Reshaping a minibinder against bacterial NusG

The surface that this minibinder came to cover on NusG, a bacterial transcription termination and antitermination protein, consists mostly of strands and loops, with aromatic and aliphatic side chains lying among charged ones. All structures described here were generated computationally, and every effect on binding was predicted from them, not measured.

Target sequence: MTDKLWYVIHTYAGQEDKVKTNLLQRIEKMKMDNYIYDIIIPKKKVTEYKNKKKKEVEKRIYPGYVMVEMILSDDSWFVVRNTPGVTGFIGLGNKPTPLSDKEVQNIFEQIGHGTKQKKIDFELNVGQKAKITDGPFEDFVGTISDINTEKQVVKVKLKIFGRETLVELDFSQVEEA

Starting binder sequence: SIEEQLRLATYLLNHFMKNPPRYRIRLPDAPDGDMDTDAGAARSMRDFQRALLEKVIELRRQQ

In silico complex, binder last:
């Protein structure tokens, strides 16, 4: 059984929403519901100051790129590739290359989804204790020493075998201790 | 316990030897800016791996 994986397609810049709409219609028309599952335009919420007011806006992280969760077959490839506005799949040569689990996680972290199993619902502060929820240091507790909200990373001080060790983690990999 | 510490040190060493890190790690001896560049992060990871190896060897001698 072929795995359901994430692929990246190119579109003409500015046509990402139209491509998503057209592809959804083609999935229904061509009965591809069991092959093409999700379509995501990578956007993140960015805080802007507009005339002294704080405002959240969505900005495209990768203009001209759309992510598609699908099982790759000749039929599903054809449906996606021939959707108006699609210029092709990202891949080696003529073959689409799926994103690895790590690449998918990184992109979702940038768009504010994090892992699909974790939501960030607490405010991070320097000096606060944080528990690591993912990676080789899972379940370690450390002290937040630096926060970079632009990159959405946090530096946590851990004691590992008696030595203070500074580890950089994504916001999705920590929680309040 | 020594056994628990050995398991953890061995696990971490194997992990970081097999999987080039997504994470940037700095020991207290490293220059502050090492986490801000790829070259600095690589040096700090190498130093961390060396420290883990040394710890594994130390713990095995205590068993």
């Amino acid at each position: 059984m072929t795995d359901k994986l994430w692929y990246v397609i190119h579109t003409y810049a500015g046509q990402e929403d139209k491509v998503k709409t057209n592809l959804l219609q083609r999935i229904e028309k061509m009965k591809m519901d069991n092959y093409i599952y999700d379509i995501i335009i990578p956007k993140k919420k960015v805080t802007e100051y507009k005339n002294k007011k704080k405002k959240e806006v969505e900005k495209r992280i990768y203009p001209g790129y759309v992510m598609v969760e699908m099982i790759l077959s000749d039929d599903s490839w054809f449906v996606v590739r021939n959707t108006p506005g699609v210029t092709g799949f990202i891949g080696l040569g003529n073959k689409p290359t799926p994103l690895s689990d790590k690449e998918v996680q990184n992109i979702f972290e940038q768009i504010g989804h994090g892992t699909k199993q974790k939501k960030i619902d607490f405010e991070l502060n320097v000096g606060q204790k944080a528990k690591i929820t993912d990676g080789p240091f899972e379940d370690f507790v450390g002290t937040i020493s630096d926060i970079n909200t632009e990159k959405q990373v946090v530096k946590v001080k851990l004691k590992i075998f008696g030595r203070e060790t500074l580890v950089e983690l994504d916001f999705s990999q920590v929680e309040e201790a | 316990s020594i056994e628990e510490q050995l398991r953890l040190a061995t696990y971490l060493l194997n992990h970081f030897m097999k999987n080039p890190p997504r994470y940037r790690i700095r020991l207290p001896d490293a220059p502050d800016g090492d986490m801000d560049t790829d070259a600095g992060a690589a040096r700090s990871m190498r130093d961390f791996q060396r420290a883990l190896l040394e710890k594994v060897i130390e713990l095995r001698r205590q068993q």

Each mutant was made from the best design so far, called the parent, and compared with it. The first parent, 63 residues long, could not be placed reliably on NusG.

The first mutant carried H15F in the binder's first helix, where His15 had no assignable partner. The modelled interaction stayed about the same, and the parent was kept. Phe15 lay against target Pro136, but that contact brought no clear benefit.

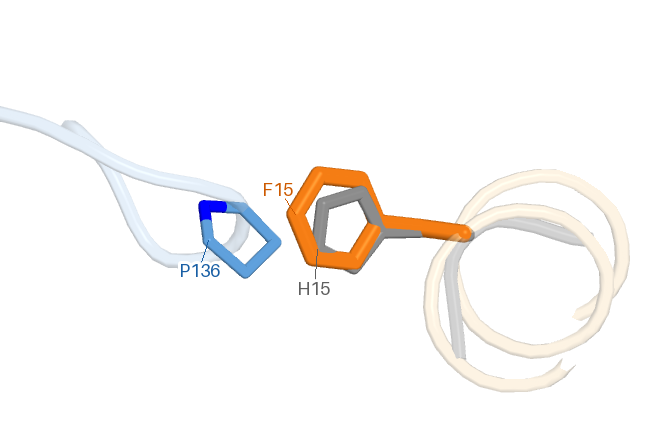
H15F beside target Pro136, with the old binder laid onto the new pose, the old side chain gray, the new one orange and the target blue. In every panel, a dashed line is a polar contact in that particular model; some don't hold up in repeat predictions, and the text doesn't count them.

D36V replaced a loop aspartate whose contacts were likewise unknown. The modelled interaction got weaker. With neither design settling on the target, the structures offered no explanation.

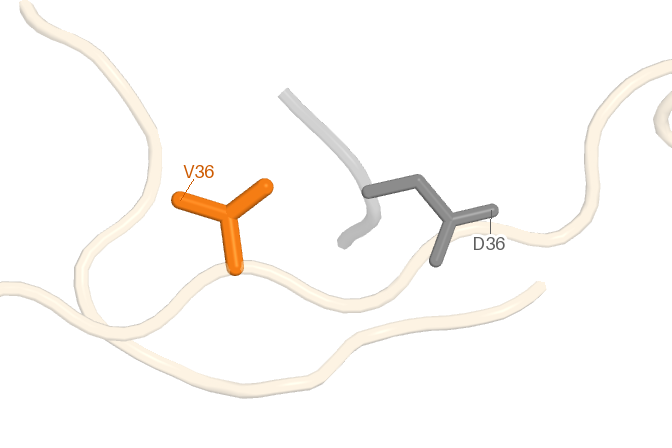
D36V, with no target residue near enough to draw.

R24Y exchanged an arginine in the binder's strand, also without a defined partner, for an aromatic residue. This weakened the predicted interaction. The binder's placement remained uncertain, and so did the cause.

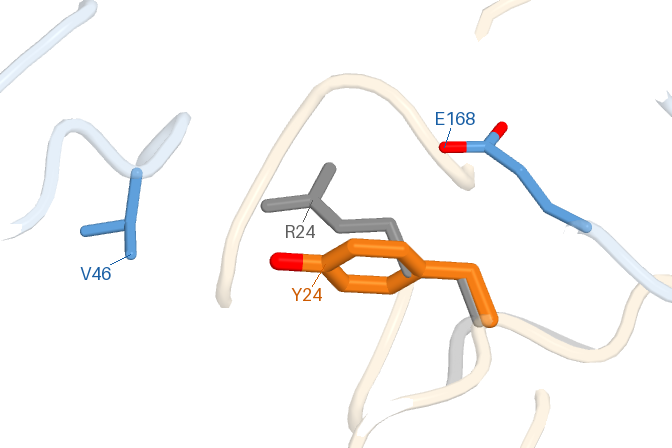
R24Y with target Val46 and Glu168.

P21S, P28L and M35I changed three loop residues of the still unplaced parent. The modelled interaction became far stronger, and this mutant became the parent. Ser21 made no lasting contact, but Ile35 rested on target Lys155. Leu28 touched target Lys157, Glu164 and Leu166, and its backbone hydrogen-bonded to that of Glu164. Proline lacks an amide hydrogen and restricts the backbone, so replacing Pro28 may have helped the chains pair, although no mutation was tested alone.

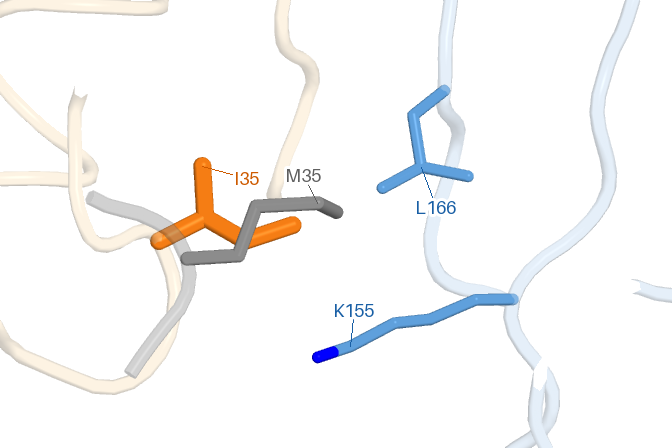
M35I with target Lys155 and Leu166.

L12E, R24A and I25L were tried together. Binder Leu12 had touched target Pro136 and Phe137, Arg24 had made a salt bridge and a backbone hydrogen bond with target Glu168, and Ile25 had met target Phe137 and Val167. A far weaker modelled interaction followed, and the binder lost its defined position. Putting a charge against nonpolar rings was a plausible cause, but the other mutations could have contributed.

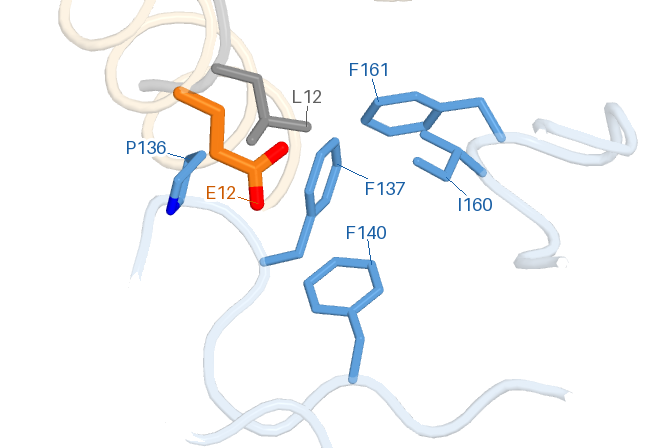
L12E laid onto the parent's pose, near target Pro136, Phe137 and Phe140.

P20I altered a binder loop proline that had no persistent contact with NusG. The predicted interaction weakened. Ile20 found no steady partner either, although binder Tyr23 now reached target Leu169 and binder Leu27 reached target Thr165. These added contacts did not explain the loss; the proline may have helped shape the loop.

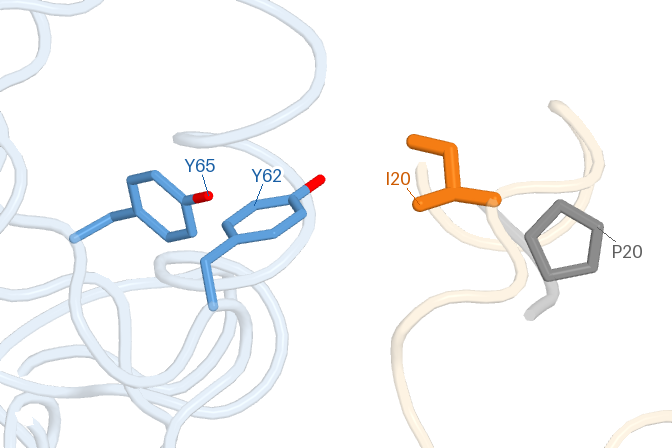
P20I with target Tyr62 and Tyr65.

I25V shortened the binder strand residue lying against target Phe137 and Val167. The modelled interaction grew stronger, and the mutation was carried forward. Val25 kept both partners, while the salt bridge from binder Arg24 to target Glu168 disappeared. Valine retains the branching that suits a strand, and its smaller size perhaps fitted this spot more comfortably.

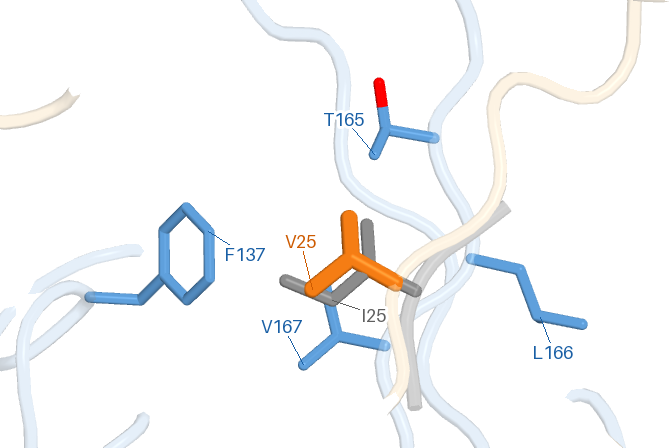
I25V with target Phe137, Thr165, Leu166 and Val167.

H15F was then tried in this new parent, where His15 touched target Pro136. This time the predicted interaction strengthened, and the mutant took over as parent. Phe15 stayed on the proline, while binder Tyr23 gained contact with target Leu169 and a hydrogen bond to target Gln173. A less polar ring may suit the proline, but since it made no clear difference in the starting design, the benefit apparently depended on the surrounding interface.

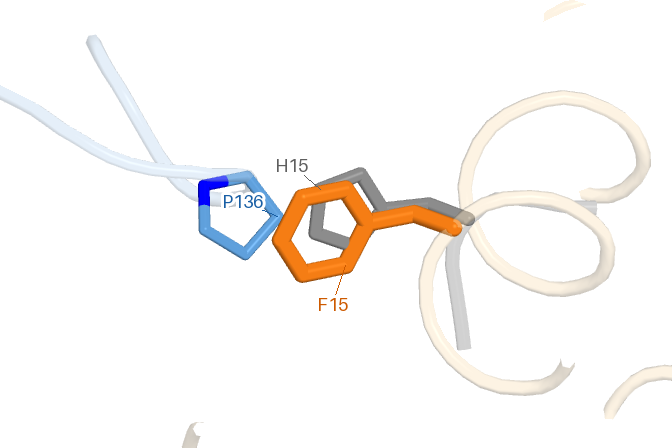
H15F against target Pro136.

T10E, P20G and V56I changed the binder's first helix, a loop and the second helix, all at positions without stable target contacts. The modelled interaction came out weaker. The new residues also stayed unengaged, and binder Tyr23 lost its hold on target Leu169 and Gln173, although binder Arg24 regained its salt bridge. A looser loop would fit the earlier result at Pro20, but the glycine's effect was not isolated.

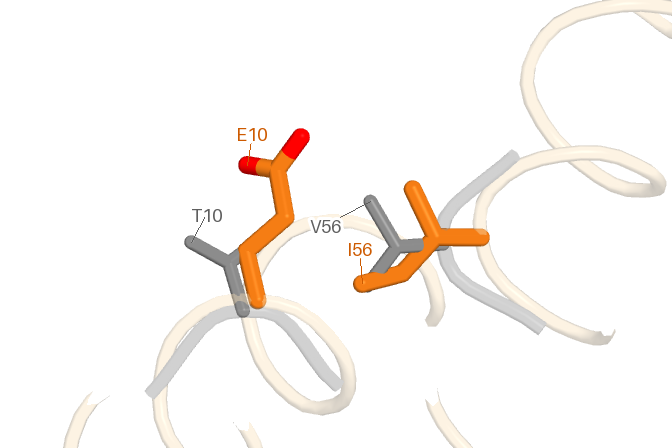
T10E and V56I, with no target residue close enough to show.

Next came L12I, F16V and L27D. Binder Leu12 and Phe16 had both covered target Pro136 and Phe137, while Leu27 had leaned on target Arg163. Together the mutations made the modelled interaction much weaker. Ile12 now met target Phe137 and Phe140, Val16 kept only Pro136, and Asp27 formed a salt bridge with Arg163. Binder Tyr23 again let go of target Leu169 and Gln173. The new charge pair probably could not offset poorer packing by isoleucine and valine, whose branching near the backbone is also less suited to a helix.

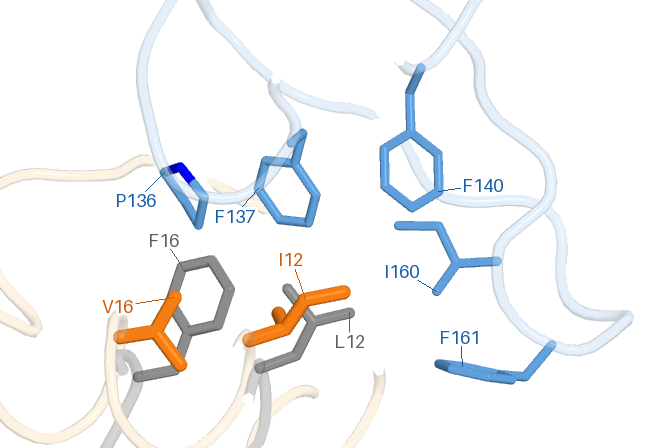
L12I and F16V with target Pro136, Phe137, Phe140, Ile160 and Phe161.

L28F enlarged the binder residue that sat on target Lys157, Glu164 and Leu166. The predicted interaction lost strength. Phe28 preserved those contacts and the backbone hydrogen bond, and even added target Thr165, so the contacts alone did not account for the result. A rigid ring may have fitted less easily than leucine.

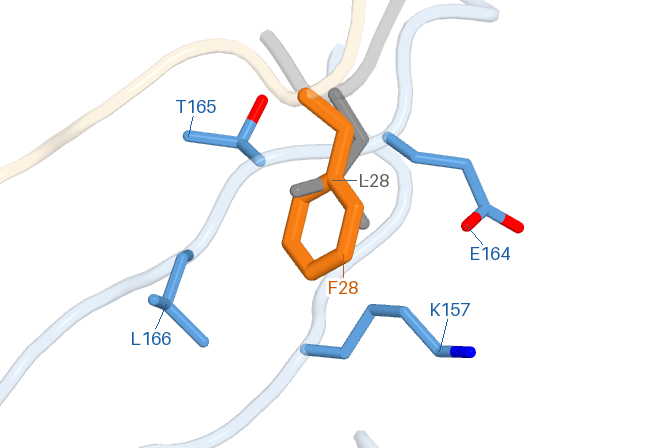
L28F among target Lys157, Glu164, Thr165 and Leu166.

Y11W put a larger ring in the binder's first helix, where Tyr11 touched target Pro136. The modelled interaction was essentially unchanged, so the parent stayed. Trp11 met the same proline, and its extra surface seemed to add little.

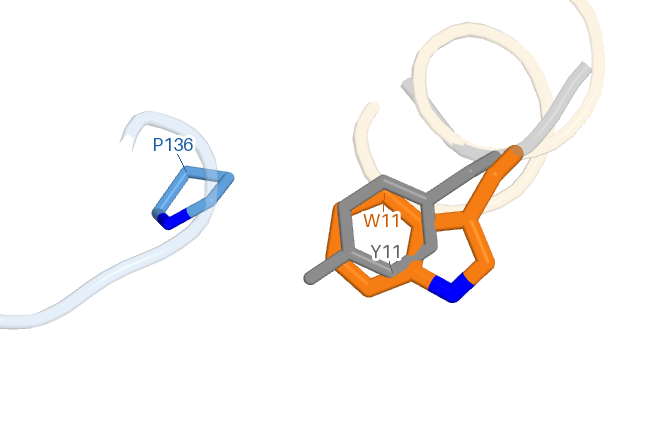
Y11W beside target Pro136.

V25Y placed an aromatic residue where binder Val25 met target Phe137 and Val167. The modelled interaction weakened sharply, and no reliable placement remained. Together with the preference for valine over isoleucine, this suggested a space too tight for tyrosine.

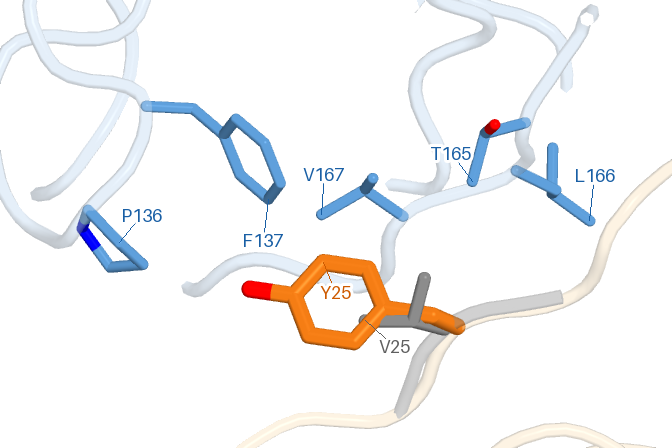
V25Y laid onto the parent's pose, near target Phe137 and Val167.

L8I rearranged the branching of a binder helix residue in contact with target Phe140 and Phe161. Little changed in the predicted interaction, and leucine was retained. Ile8 touched only Phe161, which suggested that reaching Phe140 from here was dispensable.

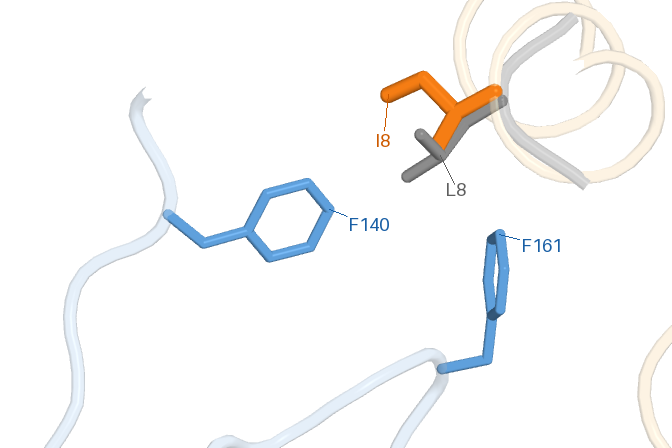
L8I with target Phe140 and Phe161.

F16W expanded the binder ring that covered target Pro136 and Phe137. The result was a far weaker modelled interaction. Trp16 had the same partners, so the contacts left the drop unexplained, though its bulk may have strained the fit of the helix.

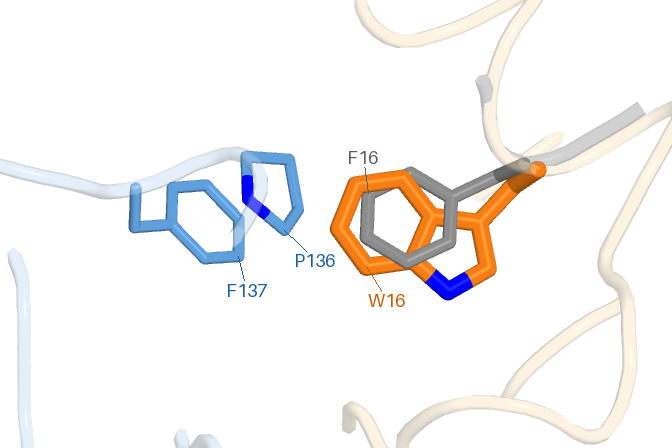
F16W against target Pro136 and Phe137.

Y11F removed the hydroxyl from binder Tyr11, a neighbor of target Pro136. The modelled interaction held about level, and the parent was kept. Phe11 maintained the contact, as tryptophan had, implying that any of these rings could serve.

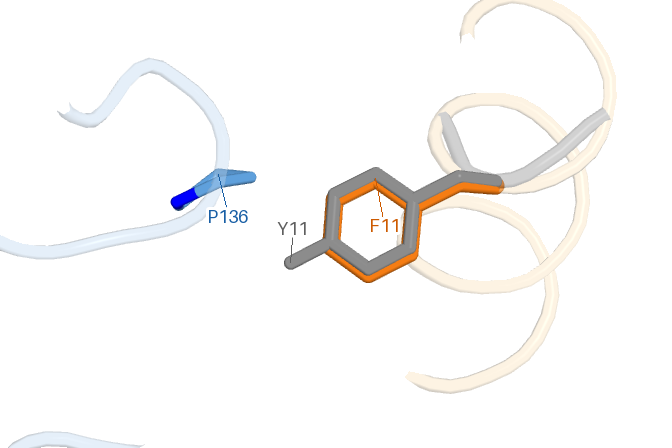
Y11F beside target Pro136.

The best design overall carried H15F, P21S, I25V, P28L and M35I. It had a confidently modelled interface and a far stronger predicted interaction than the starting design.

Final binder sequence: SIEEQLRLATYLLNFFMKNPSRYRVRLLDAPDGDIDTDAGAARSMRDFQRALLEKVIELRRQQ

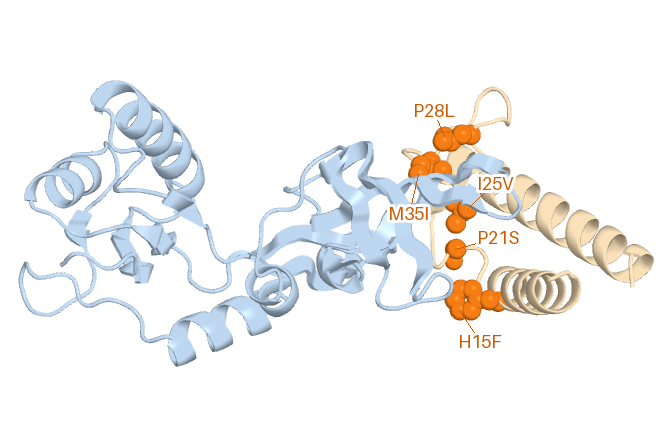
The final complex, with NusG pale blue, the binder pale orange and the side chains that differ from the start as orange spheres.

Taken together, the predictions favored a binder that covered NusG's nonpolar loop residues and paired with its strand. Binder Tyr11, Leu12, Phe15 and Phe16 gathered around target Pro136, with Leu12 and Phe16 also reaching Phe137. Binder Leu8 and Leu52 met target Phe161, and binder Phe48 met target Phe137 and Ile160. The backbones of binder Arg24, Arg26 and Leu28 bonded to target Glu168, Leu166 and Glu164, respectively.

On the binder, the predictions favored a small branched valine at 25, phenylalanine at 15 and 16, leucine at 28 and proline at 20, with less direct support for leucine at 12 and isoleucine at 35. Position 11 accepted each aromatic ring tried, and position 8 took leucine or isoleucine. They argued against extra bulk at 16, 25 or 28, and probably against a charge at 12. An added contact or salt bridge was no guarantee of stronger predicted binding; the size and shape of the nonpolar side chains appeared to matter more.